# Nanobody variants against a Hymenobacter STAS/SEC14 domain-containing protein

Target, a STAS/SEC14 domain-containing protein from Hymenobacter: MLINYLLDGDGSCCTLTFEEADGWLRATWRGHVDAPEAMRGAENYLAQAGAFHCPYLLNDNVALQGSWFDSVEWLERVWLPQALQRGLHYVAHVVQADTHTDILTLTFPEPLVGVLELQIFHQVAEAEEWLRSCQQRAALE

Starting nanobody, numbered sequentially along the chain: QLQLVESGGGLVQAGGSMRLSCAASRNISWFLVGWHRQAPGKQRELVAKIYGTRTDYADSVKGRFTISRDNTKNTVYLQMNSLKVEDTAVYYCAALALFSPEAYWGQGTQVTVSS

All structures and outcomes are computed predictions, and none has been confirmed by experiment.

## 1. W30Y/S100V

The binder carrying W30Y/S100V roughly matches the starting design in predicted binding. In CDR1, tyrosine lies against target E73, E76 and R77 as tryptophan does, suggesting that either ring suits this charged helical surface. In CDR3, position 100 loses its backbone hydrogen bond to target H93, and valine only grazes the site. The starting design remains the running best.

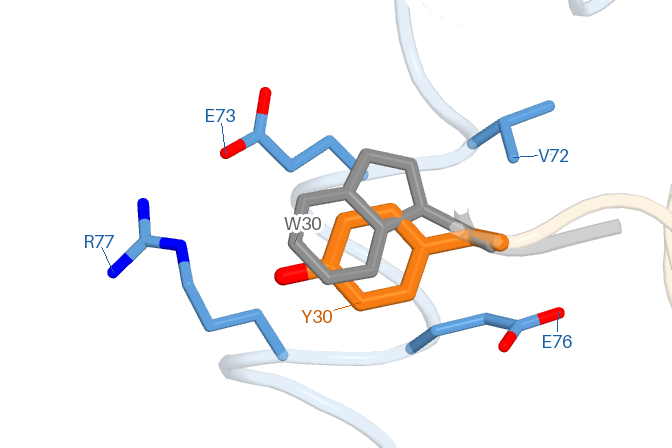
W30Y beside target E73, E76 and R77, with the old side chain gray, the new one orange and target residues blue. Each close-up shows one of several predicted models, with close polar atoms joined by dashes; only those that persist from model to model count as bonds in the text.

## 2. S100T

With S100T, the binder is predicted to bind about as before. Position 100 trades its backbone hydrogen bond to target H93 for contact with target W68, and the two changes may offset each other. The mutation is not kept.

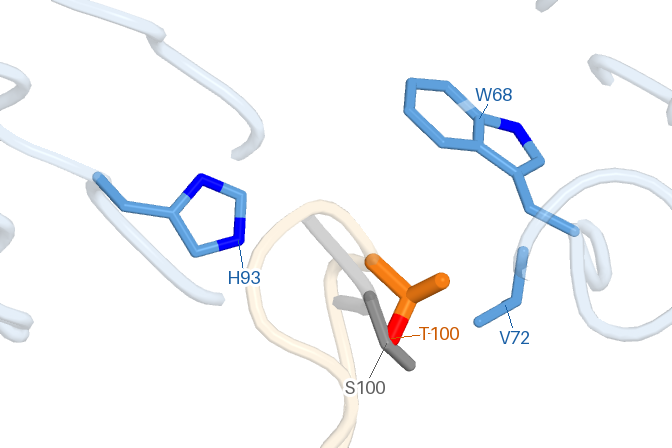
S100T with target W68, V72 and H93.

## 3. W30S/A97G

In silico, the affinity of W30S/A97G falls far below that of the running best. The mutations remove the ring covering target E73, E76 and R77 and the methyl group touching target V72. Either loss could matter, but the mutant cannot be reliably placed on the target, and neither mutation is retained.

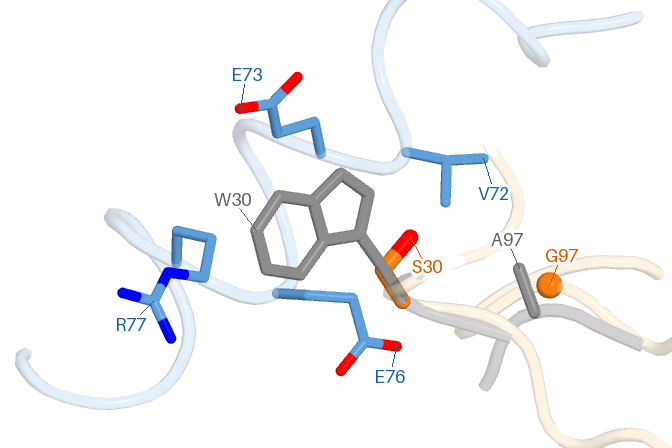
W30S/A97G laid onto the earlier design's pose, with target V72, E73, E76 and R77.

## 4. F99M

If the binder acquires F99M, the complex is expected to be more stable. Methionine in CDR3 keeps the hydrophobic contacts with target L75, W79 and L80 but loses L118. Binder S100 gains a hydrogen bond to target W68, and binder P101 moves from target L64 and W68 to H93 and V95. A flexible side chain may let the loop settle better than a rigid ring does. This mutant becomes the running best.

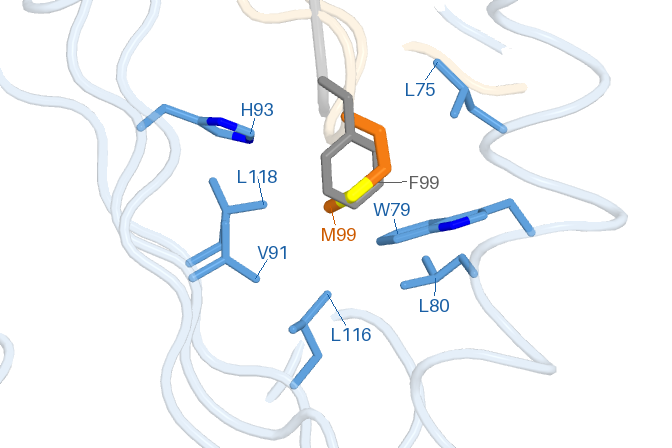
F99M among target L75, W79, L80 and L118.

## 5. W30E

Engineered into the running best, W30E greatly loosens predicted binding. The mutant has no dependable binding geometry and is set aside. Glutamate removes a broad ring from CDR1 and would put a negative charge beside target E73 and E76, so lost packing and repulsion are both plausible causes.

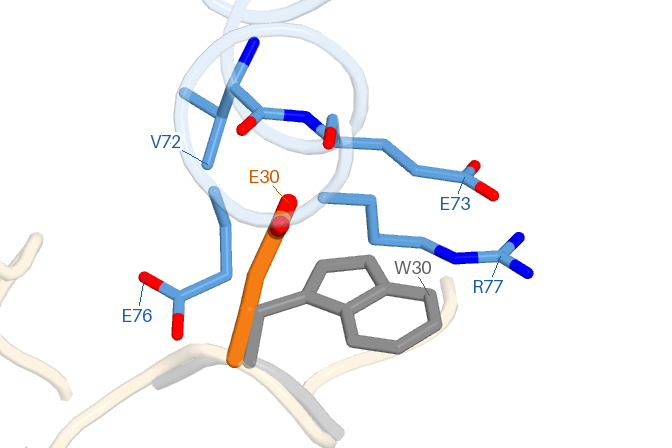
W30E laid onto the earlier design's pose, near target E73, E76 and R77.

## 6. T55Y/L98Y

T55Y/L98Y, spanning CDR2 and CDR3, strongly disfavors modelled binding. Beforehand, binder T55 only brushes target F108, while binder L98 rests on target L118 and hydrogen-bonds through its backbone to target H93. Tyrosine may be too bulky or polar at position 98, but the mutant's placement is uncertain and the two effects cannot be separated. Both mutations are dropped.

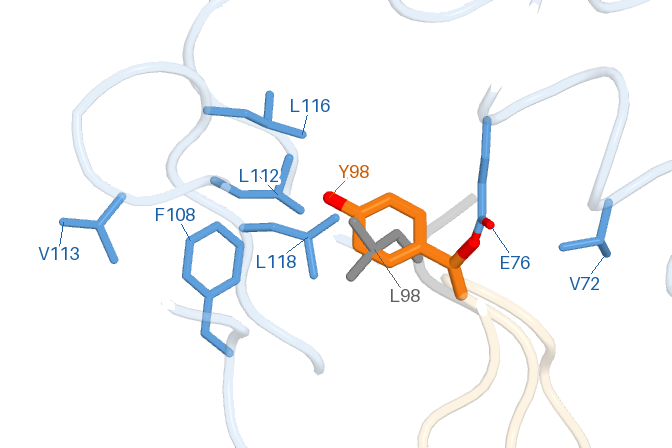
L98Y with target F108, L112, L116 and L118.

## 7. G52R/D56V

The binder carrying G52R/D56V outperforms the running best in predicted binding. Where glycine has no steady contact, arginine in CDR2 forms a salt bridge with target E76, hydrogen-bonds to its backbone and leans on target V113. Valine at 56 retains aspartate's contact with target F108, with a nonpolar surface that may suit the ring better.

Elsewhere, binder K49 gains a hydrogen bond to the backbone of target L106, and binder M99 exchanges target W79 for L118. Binder S100 loses its hydrogen bond to target W68 and bonds through its backbone to target N61. Either mutation could account for the gain, and both are carried forward.

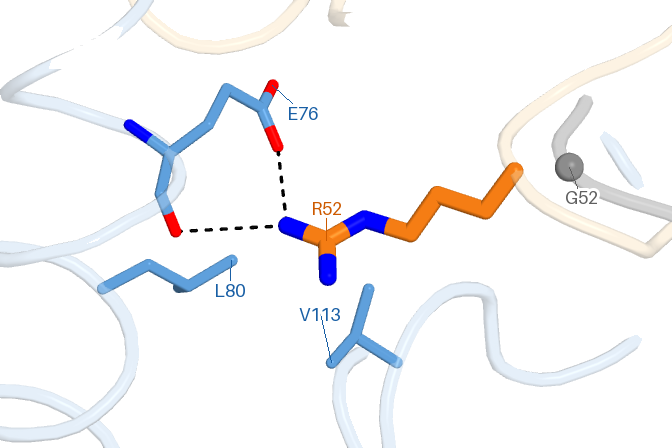
G52R with target E76, L80 and V113.

## 8. W30D

With W30D, the binder is predicted to bind far more loosely. No trustworthy arrangement of the complex emerges. Like glutamate, aspartate probably both forfeits aromatic packing and repels target E73 and E76. Tryptophan stays.

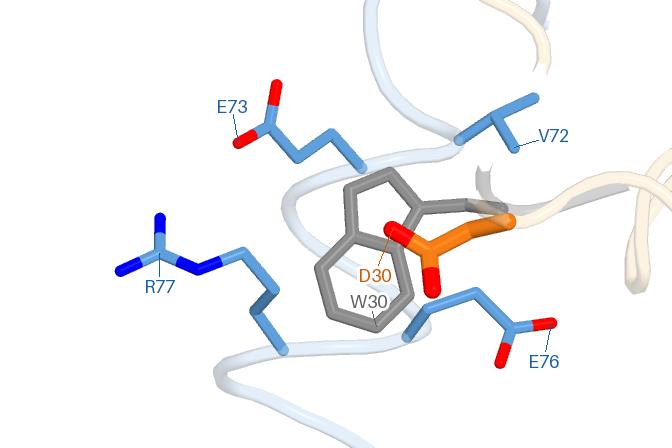
W30D laid onto the earlier design's pose, beside target E73, E76 and R77.

## 9. F31G

The computed affinity of F31G declines sharply relative to the running best. The CDR1 phenylalanine covers target F69 and V72, whereas glycine offers no side chain and makes the backbone more flexible. Both effects could contribute, although the mutant's contacts cannot be assigned with confidence. The mutation is discarded.

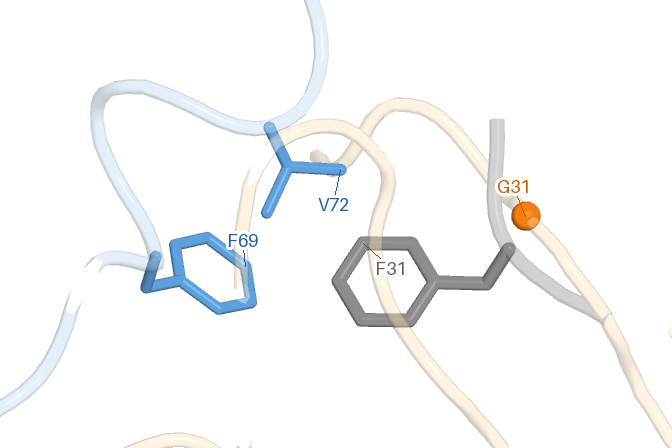
F31G laid onto the earlier design's pose, with target F69 and V72.

## 10. A103L

If the binder acquires A103L, the complex is expected to be about as stable as before. Alanine and leucine both merely skim target H100, so the added bulk in CDR3 appears to find little to bury against. Binder E102 loses a hydrogen bond to the backbone of target F69 at no evident cost. The running best is unchanged.

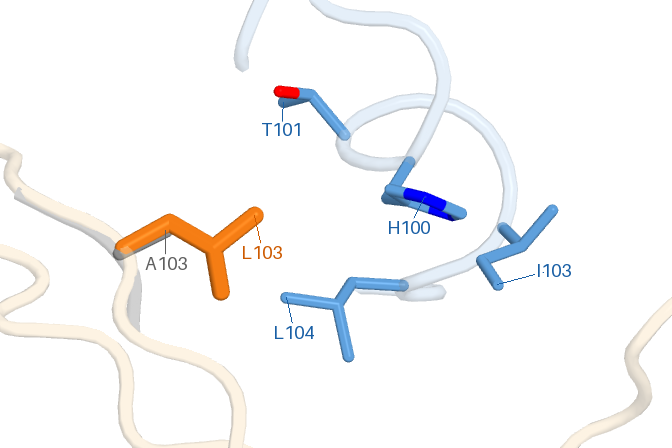
A103L near target H100, T101, I103 and L104.

## 11. R52E

Introduced into the running best, R52E loosens modelled binding. Glutamate makes no lasting contact, giving up arginine's salt bridge and hydrogen bond with target E76 and its contact with target V113. Binder Y51 also loses target E76, and binder A97 loses target V72. New backbone hydrogen bonds from binder L98 and M99 to target E76 apparently do not compensate. The result fits a preference for positive over negative charge here, and arginine is retained.

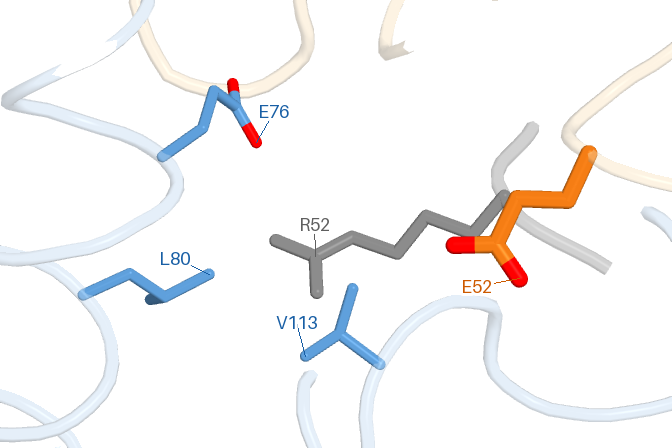
R52E with target E76, L80 and V113.

## 12. P101L

P101L within CDR3 strongly disfavors predicted binding. Leucine keeps proline's contacts with target H93 and I120 but loses V95, and the binder shifts on the target. Despite new contacts with target E76 and V115, binder L2 and R26 leave target F69, and the salt bridge to target D70 breaks. Proline's rigid ring may help set the binder's orientation, and it stays.

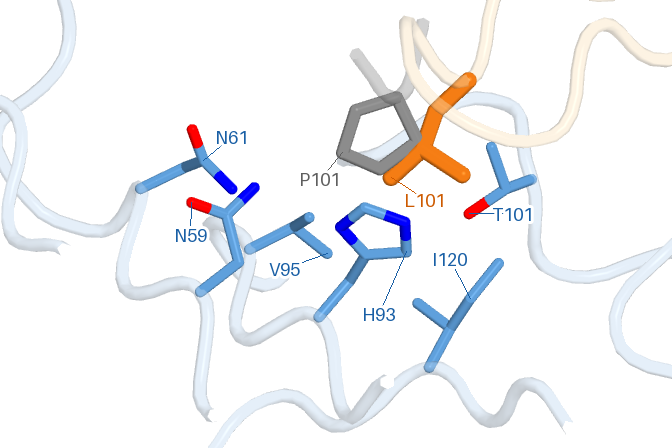
P101L with target H93, V95 and I120.

## 13. M99Y/E102F

The binder carrying M99Y/E102F falls far short of the running best in predicted binding. Beforehand, binder M99 sits among target L75, L80 and L118, and binder E102 hydrogen-bonds to target S67 and the backbone of W68 and F69. Tyrosine may fit poorly among the leucines, and phenylalanine's side chain cannot make those bonds. The mutant's structure is too uncertain to show which matters more, and neither mutation is kept.

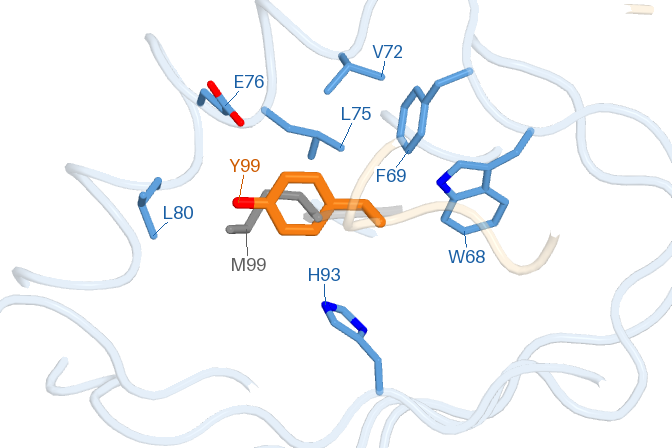
M99Y with target V72, L75, E76 and L80.

## 14. S100M

With S100M, the binder is predicted to bind more tightly. Methionine keeps serine's contact with target W68 and also reaches target W29, while its backbone hydrogen bond moves from target N61 to W68. Binder E102 loses its bond to the backbone of target F69. A long, flexible side chain may fill this aromatic site better than valine or threonine, although those were tried in the starting design. This mutant becomes the running best.

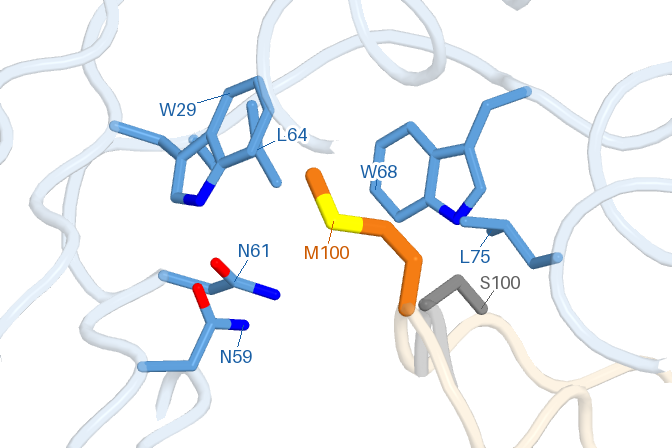
S100M with target W29, N61 and W68.

## 15. R26F

In silico, the affinity of R26F drops far below that of the running best. Phenylalanine in CDR1 preserves the contact with target F69 but cannot replace the salt bridge to target D70. Binder M100 and E102 also lose hydrogen bonds to target W68, suggesting that the charge pair steadies the neighboring interface. Arginine stays.

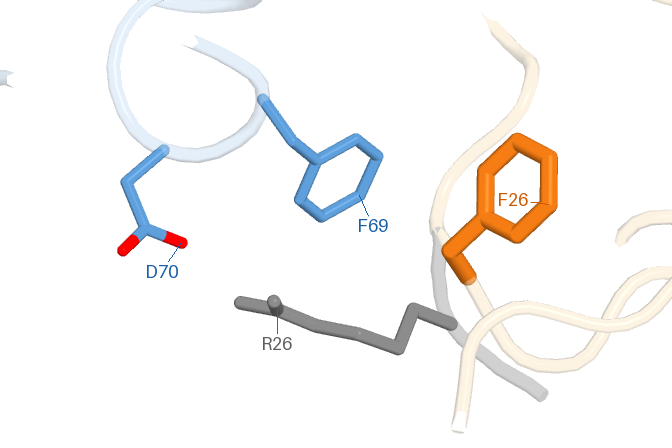
R26F with target F69 and D70.

## 16. L96V

Engineered into the running best, L96V roughly preserves predicted binding. The shorter side chain loses target L104 and makes only glancing contact with target T101, so this CDR3 contact seems to contribute little. The mutation is not carried forward.

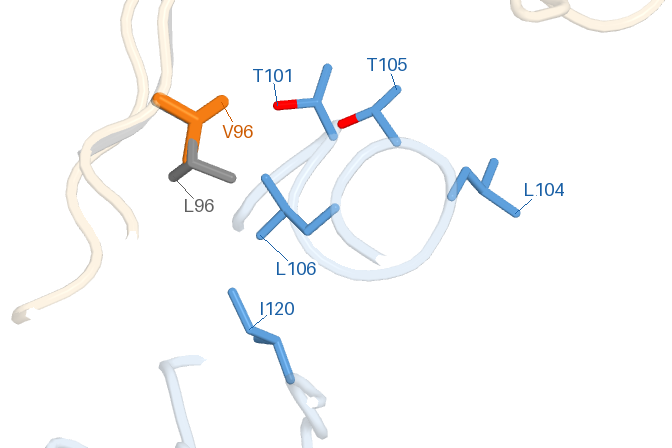
L96V near target T101, L104 and I120.

## The overall best design and the target's preferences

The overall best design carries G52R/D56V/F99M/S100M, far surpasses the start in predicted binding and has a confidently modelled interface.

Final sequence: QLQLVESGGGLVQAGGSMRLSCAASRNISWFLVGWHRQAPGKQRELVAKIYRTRTVYADSVKGRFTISRDNTKNTVYLQMNSLKVEDTAVYYCAALALMMPEAYWGQGTQVTVSS

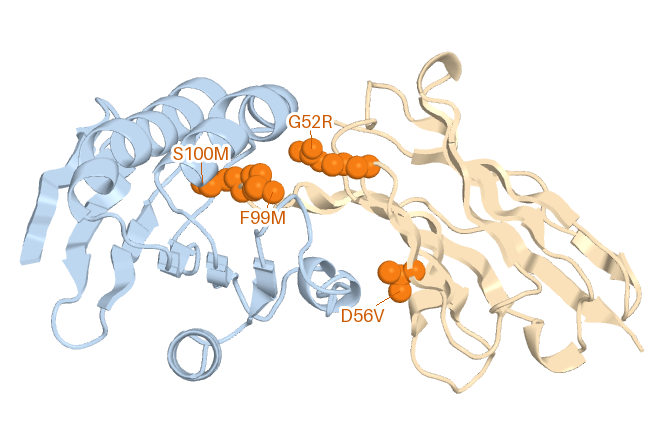
The whole final complex, with the target pale blue, the binder pale orange and the side chains of G52R/D56V/F99M/S100M as orange spheres.

The predictions favor a binder that sets a hydrophobic CDR3 against the target's leucines and aromatic residues. Flexible methionines are preferred at binder position 99, facing target L75, L80 and L118, and at 100, facing target W29 and W68, with proline beside them at 101. In CDR1, they favor an aromatic ring at 30, over target E73, E76 and R77, and phenylalanine at 31, against target F69 and V72. Arginines at binder positions 26 and 52 pair with target D70 and E76, respectively. Binder V56, A97, L98 and E102 also make contacts, but the evidence for each comes only from double mutants.

The predictions disfavor acidic residues at binder positions 30 and 52, glycine at 31, phenylalanine at 26 and leucine at 101, as well as the pairs W30S/A97G, T55Y/L98Y and M99Y/E102F. Positions 96 and 103 tolerate the aliphatic exchanges tried, with no clear predicted gain.